A lone histidine sits among the threonines, valines and charged side chains of a site formed by strands and loops on the DUF6795 domain-containing protein from Hahella. The starting design is a 70-residue helical minibinder that meets this target with its first and third helices.

The target sequence: MSIFDIGKVCLASEMSAVVTLNGEPVADAQVQRTLTWGSDETAVEETATDAQGRFQFPAYYSRTVSKYLPGQPVIHQRMIIRHDGQEYLAWTTSKLSFDEDSELGKGVKIRLKCDLADEESVKEGRSYVVKGICQLE

The starting binder: DEEEEEEARRAFKKLVRSILRKLEKLKKQGKLEKYEEKFRRAKAKVKSGSRRALIEFYFRLDDIFYEIKQ

Folding the sequences together gives this model.
């Protein structure tokens, strides 16, 4: 079976978040999500917060990755918020499955609250480890 | 479940190895440069074995990888 027969896989799930600074919504903050997989493949997506500090990214799919390759899938995901000349690590993790909505456990939606005054912290669950300023909602 | 926790530990070790492979490739390409010492020290800590040490190691490697790739 050729690599092009595998259909599409999910490299990053849909997600949404609210950005605040000391509890107040931050509008027009730039948000960048960088995905890295395989030996050298990368994708960069950008968005911005709205008047209520909200942003989202759609699910990212690829048809060039074989779900039948040996070994554990590993997609590195890094999300950076930029505001007033400062850069904040919002979220970094690795996706261990090509299934949609799998970063935080099967079927778990990624919904975050990110206060720019918070320090980075590490959160871990049964099947994930996450670092950044954002908290799981 | 203890069986699920062991699977999580195995998957996490694979995460660490994945980043190590990417950094070794960059090292062979001569692209680590000023990060070589930081990378060497991080590799030396991989044998600590504790889950927390592995998590810290993973994020140190991830920071190095991102800084090089930007």
């Amino acid at each position: 079976m050729s690599i092009f027969d595998i259909g599409k896989v999910c490299l990053a799930s849909e997600m949404s978040a609210v950005v605040t600074l000391n509890g107040e919504p931050v509008a027009d903050a730039q948000v960048q999500r960088t995905l890295t997989w395989g030996s050298d493949e990368t994708a960069v997506e950008e968005t911005a917060t709205d008047a209520q500090g909200r942003f989202q990214f759609p699910a990212y799919y690829s048809r060039t990755v074989s779900k039948y390759l040996p070994g554990q899938p590993v997609i590195h995901q890094r999300m950076i918020i930029r505001h007033d000349g400062q850069e904040y690590l919002a979220w970094t993790t690795s996706k261990l499955s090509f299934d949609e909505d799998s970063e935080l456990g099967k079927g778990v939606k990624i919904r975050l609250k990110c206060d720019l005054a918070d320090e980075e912290s590490v959160k871990e669950g049964r099947s994930y480890v996450v670092k950044g300023i954002c908290q799981l909602e | 479940d203890e069986e699920e926790e062991e699977e999580a530990r195995r998957a996490f070790k694979k995460l660490v190895r994945s980043i190590l492979r990417k950094l070794e490739k960059l090292k062979k390409q001569g692209k680590l440069e000023k990060y070589e010492e930081k990378f060497r020290r991080a590799k030396a800590k991989v044998k600590s074995g504790s889950r927390r040490a592995l998590i810290e190691f993973y994020f140190r490697l991830d920071d190095i990888f991102y800084e090089i790739k930007q």

All structures and outcomes here come from computer predictions assessed at the interface, not from measurements. Each mutant is made from and compared with the parent, the best design so far. Numbered residues belong to the binder unless identified as the target's.

Is I19F beneficial, detrimental or neutral? It is predicted to be neutral. Ile19, on helix 1, has no steady partner, while the larger phenylalanine reaches target His76. That added contact brings no evident gain, and the parent stays.

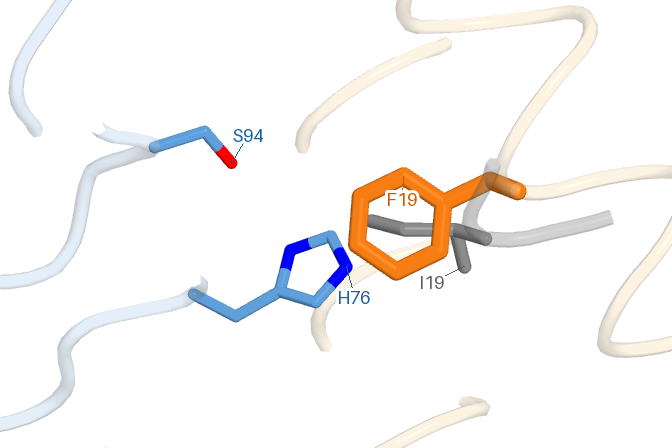
I19F beside target His76 and Ser94, with the old side chain gray, the new one orange and target residues blue. Dashes in these pictures mark polar contacts in a single prediction; only those that persist from model to model count as bonds in the text.

Is the K14R/Y58V mutant a better binder than the parent? No, it is predicted to bind worse. In the parent, Lys14 on helix 1 rests against target Gln72, and Tyr58 on helix 3 hydrogen-bonds to target Ser94. Valine cannot make that bond, but the mutant has no reliable modelled placement, and the pair alone cannot show which substitution is responsible. Neither is kept.

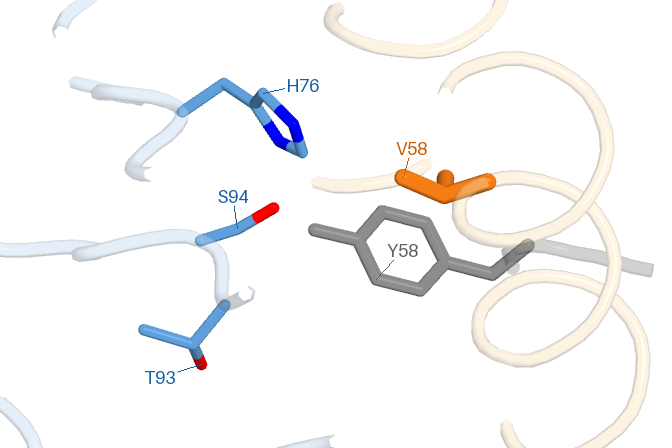
Y58V with target His76, Thr93 and Ser94.

How would binding shift with K14R alone? It is predicted to strengthen. Arginine keeps the contact with target Gln72, adds one with target Leu96, and hydrogen-bonds to the backbone of target Pro73 and Leu96. Its branched polar tip may suit these loops, though the bonds need not be the cause of the gain. K14R is carried forward, and suspicion for the previous loss falls on Y58V.

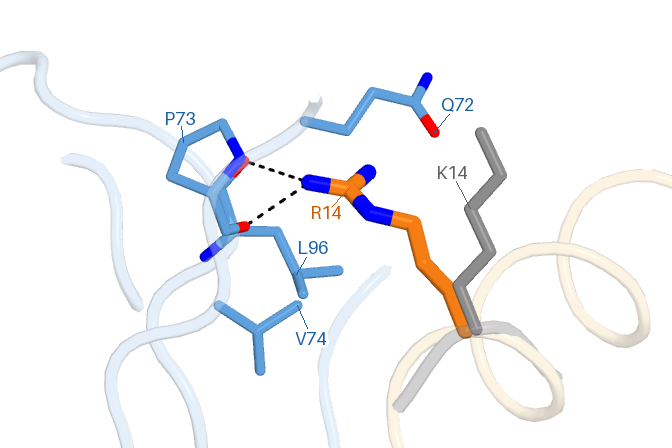
K14R with target Gln72, Pro73, Val74 and Leu96.

Does Y66W help, hurt or make no difference? It helps greatly in the prediction. Tyr66, late in helix 3, lies against target Arg78 and Ile80, whereas tryptophan covers target Thr34, Thr36, His76 and Arg78. The broader ring probably fills this strand surface better. Ser18 and Ile19 also gain contact with target His76, and Lys22 bonds to the backbone of target Ser39, while Asp62 leaves target His76 and Phe59 leaves target Thr92. This mutant becomes the parent.

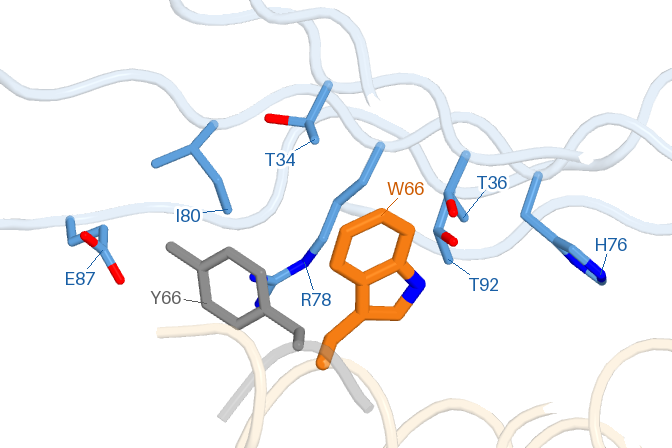
Y66W with target Thr34, Thr36, His76, Arg78 and Ile80.

Would R14H make a better binder? No, predicted binding is worse. Histidine touches target Gln72 and Val74 and bonds to the former's backbone, but gives up target Pro73 and Leu96. A rigid ring close to the helix may fit these loops less well. Arg14 stays.

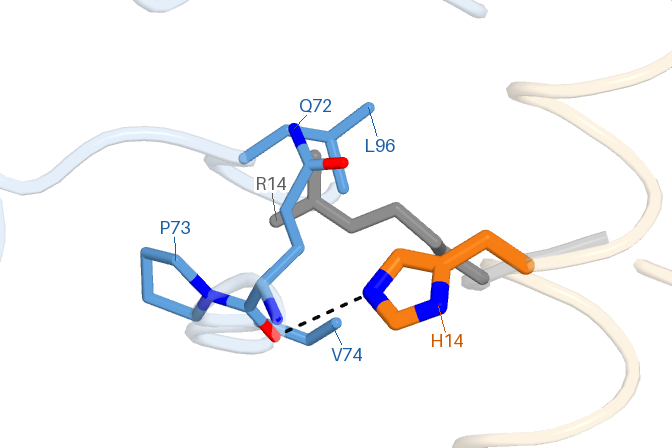
R14H with target Gln72, Pro73, Val74 and Leu96.

What would I55T/D62E do to binding? It is expected to weaken it sharply. On helix 3, threonine keeps Ile55's contact with target Val129 but loses target Glu124, while glutamate retains Asp62's hydrogen bond to target Thr92 and also leans on that residue. Glu7 loses its salt bridge to target Arg126, and Tyr58 parts from target His76. Less hydrophobic cover or a crowded, longer acid could be responsible. Both are dropped.

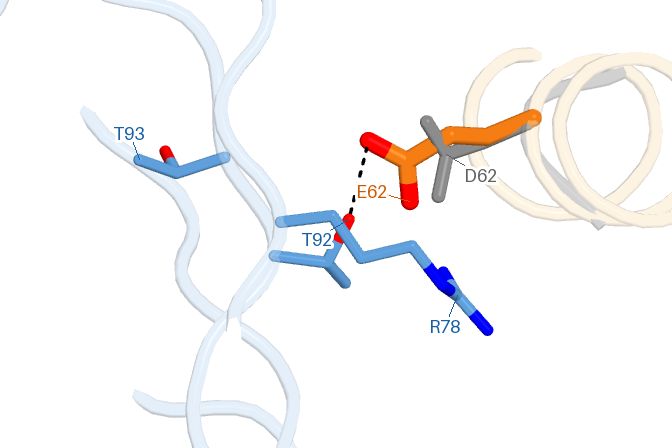
D62E with target Arg78, Thr92 and Thr93.

Is the reversion R14K beneficial, detrimental or neutral? It is predicted to be detrimental. Lysine touches only target Gln72, losing target Pro73 and Leu96. Elsewhere Tyr58 leaves target His76 and Phe59 regains target Thr92. Positive charge alone appears insufficient here, and arginine is retained.

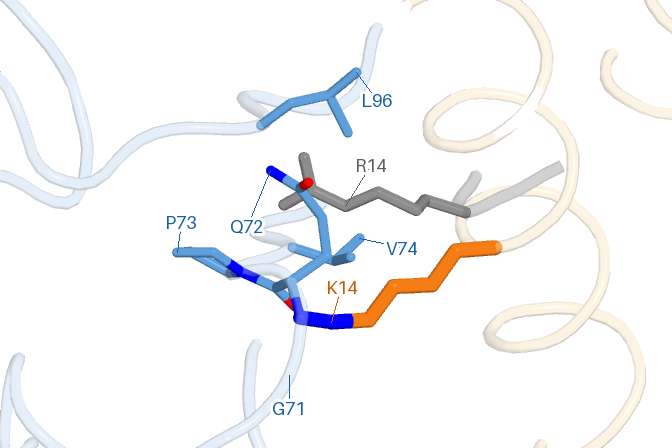
R14K with target Gln72, Pro73, Val74 and Leu96.

Does the L15M/F65Y mutant outdo the parent? Yes, it is predicted to bind far better. On helix 1, methionine keeps Leu15's contacts with target Ser94 and Leu96 and extends to target Val129. On helix 3, tyrosine's hydroxyl turns Phe65's packing against target Thr36 into a hydrogen bond. Tyr58 trades target His76 for the backbone of target Ser94, Phe59 meets target Thr92, and Trp66 adds target Gln77. Either substitution could contribute, and both are carried forward.

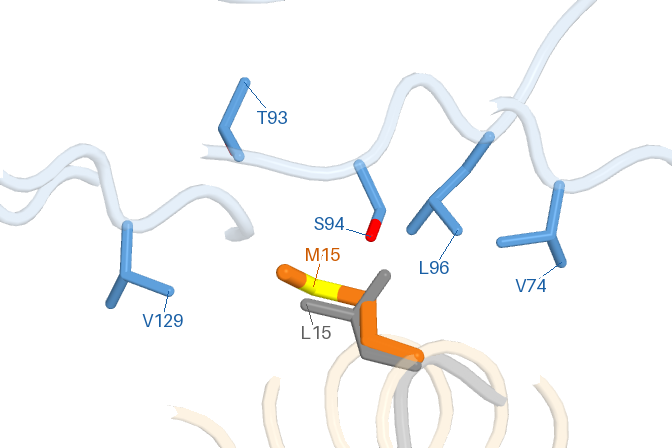
L15M with target Ser94, Leu96 and Val129.

How would binding respond to M15L, with Tyr65 left in place? It would probably weaken a great deal. Leucine holds only target Leu96, and the contacts just gained by Tyr58, Phe59 and Trp66 disappear. This isolates methionine as important in this parent, perhaps because its flexible, unbranched chain spans target Leu96 and Val129 and lets helix 3 settle. Met15 stays.

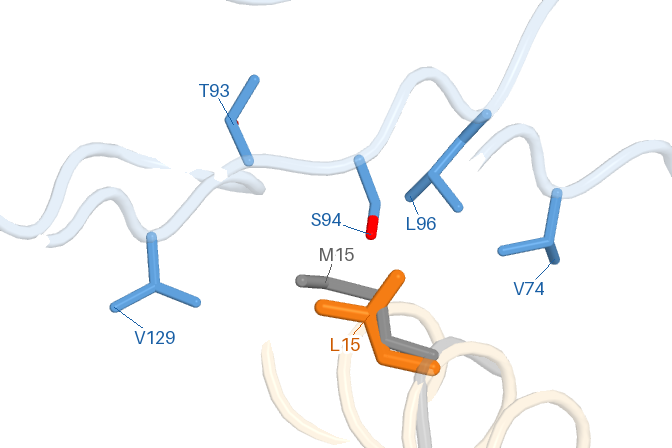
M15L with target Ser94, Leu96 and Val129.

Is E4A a gain, a loss or neither? Neither, according to the prediction. Glu4, near the start of helix 1, lies against target Arg126, which alanine hardly reaches. Glu7 already pairs with that arginine, which may make Glu4 dispensable. The parent is unchanged.

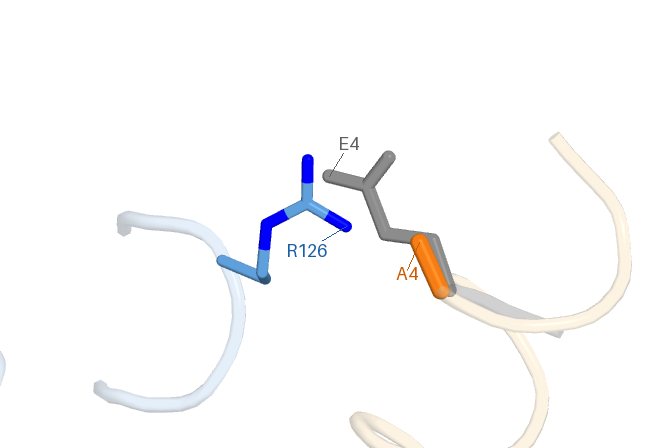
E4A with target Arg126.

Is F39Y an improvement on the parent? No, predicted binding is about equal. Position 39 is on helix 2, and neither ring makes a lasting target contact, so the hydroxyl has no evident partner across the interface. Phe39 remains.

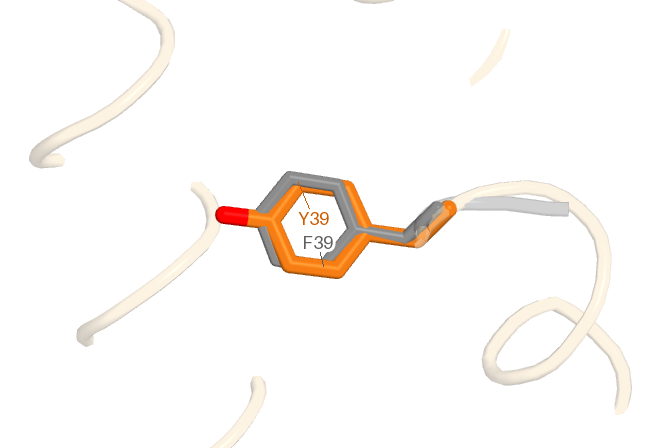
F39Y, with no target residue close enough to draw.

Which way would K69L move binding? It would probably not move it. Lys69, at the end of helix 3, only grazes target Thr36 and Thr42, and leucine only grazes the first. The position seems too peripheral for a hydrophobic side chain to pay off, and lysine stays.

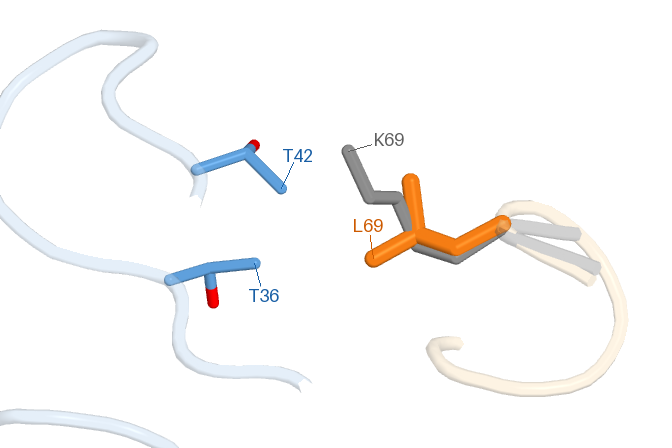
K69L with target Thr36 and Thr42.

Should K13R count as beneficial, detrimental or neutral? It is neutral in the model. Although it adjoins Arg14 on helix 1, position 13 has no steady target contact with either side chain, so the exchange likely goes unnoticed. It is not kept.

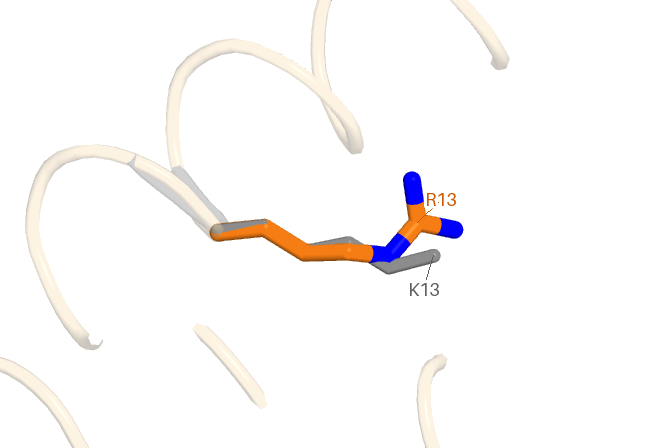
K13R, with no target residue near enough to show.

Does I19F/Y58V bind better than the parent? No, it is predicted to bind far worse, and the binder shifts position. Ile19's contact with target His76 and Tyr58's hydrogen bonds to target Ser94 vanish. Phenylalanine instead meets target Ile6, which valine only brushes. Glu7 loses target Arg126, and Phe12 loses target Ser127 and Tyr128. Both mutants containing Y58V fare badly, suggesting that tyrosine anchors the interface, but Y58V is never tested alone and I19F was neutral only in an earlier parent. Both substitutions are discarded.

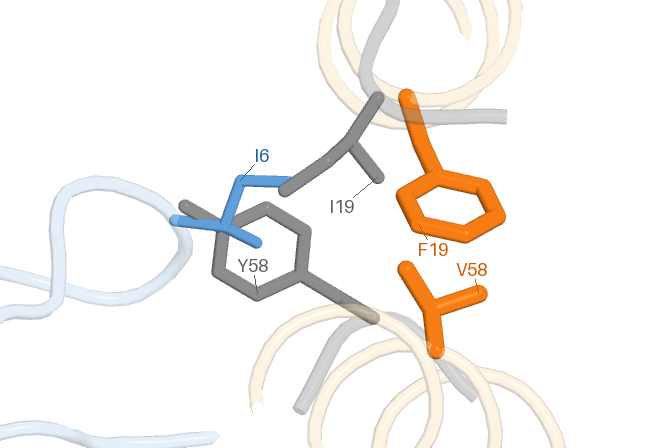
Y58V and I19F near target Ile6, with the old binder laid onto the new pose.

How would binding change with R14Q? It would probably stay about the same. Glutamine keeps only the packing against target Gln72, giving up arginine's hydrogen bonds and target Leu96, while Lys25 loses its bond to target Ser39. Lysine has the same lone contact yet fares worse, so the contacts do not explain this result, and arginine's backbone bonds cannot be called essential. Arg14 remains.

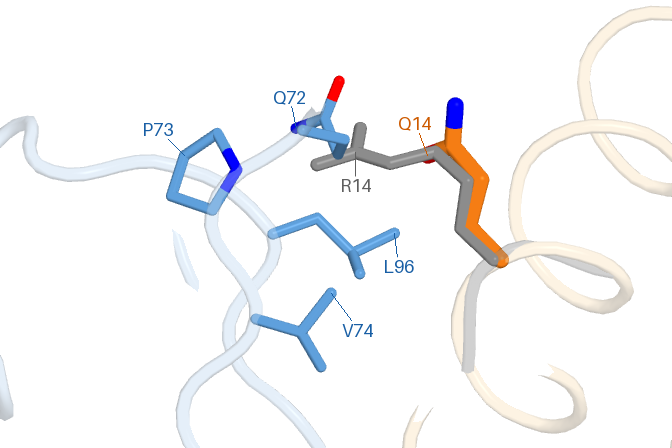
R14Q with target Gln72, Pro73, Val74 and Leu96.

Is Y65Q helpful, harmful or neutral? It is predicted to be neutral. Glutamine trades the hydrogen bond to target Thr36 for contact with target His76. Tyr58 gains packing against target Thr93 and Ser94, while Met15 loses target Val129 and Lys22 loses target Gly38 and His76. These changes may offset each other, so no single contact, even Met15's longer reach, appears indispensable. The parent stands.

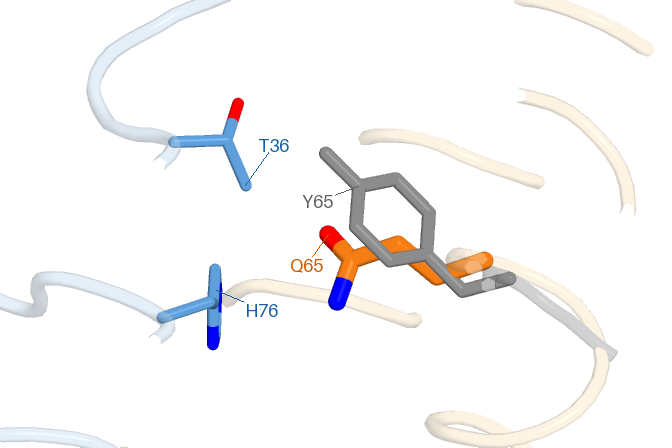
Y65Q with target Thr36 and His76.

The best design overall is K14R/L15M/F65Y/Y66W, with a confidently modelled interface and far better predicted binding than the start.

Its sequence: DEEEEEEARRAFKRMVRSILRKLEKLKKQGKLEKYEEKFRRAKAKVKSGSRRALIEFYFRLDDIYWEIKQ

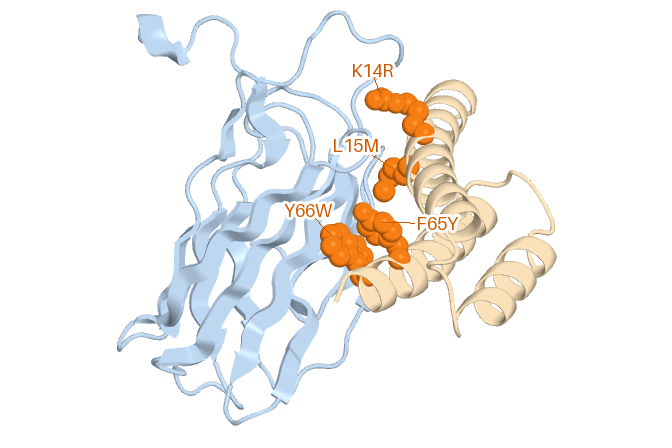
The final complex, with the target pale blue, the binder pale orange and side chains that differ from the start as orange spheres.

What, then, does this target want from a binder? The predictions most clearly favor a broad tryptophan at 66, over target Thr34, Thr36, His76 and Arg78, and a flexible methionine at 15, beside target Ser94 and Leu96. At 14, facing the loop at target Gln72, they favor arginine, with glutamine about as good. Position 65 accepts tyrosine or glutamine.

Evidence from paired substitutions supports keeping Tyr58 bonded to target Ser94, a hydrophobic Ile55 against target Val129, and the short Asp62 at target Thr92. Phe12 and Phe59 also cover target Val129, and Glu7, Arg51 and Asp63 pair with target Arg126, Glu124 and Lys131 respectively, though none of these binder residues is varied.

The predictions argue against leucine at 15, lysine or histidine at 14, the I55T/D62E pair and, less directly, valine at 58. They show little to gain from the substitutions tried at the outlying positions 4, 13, 39 and 69.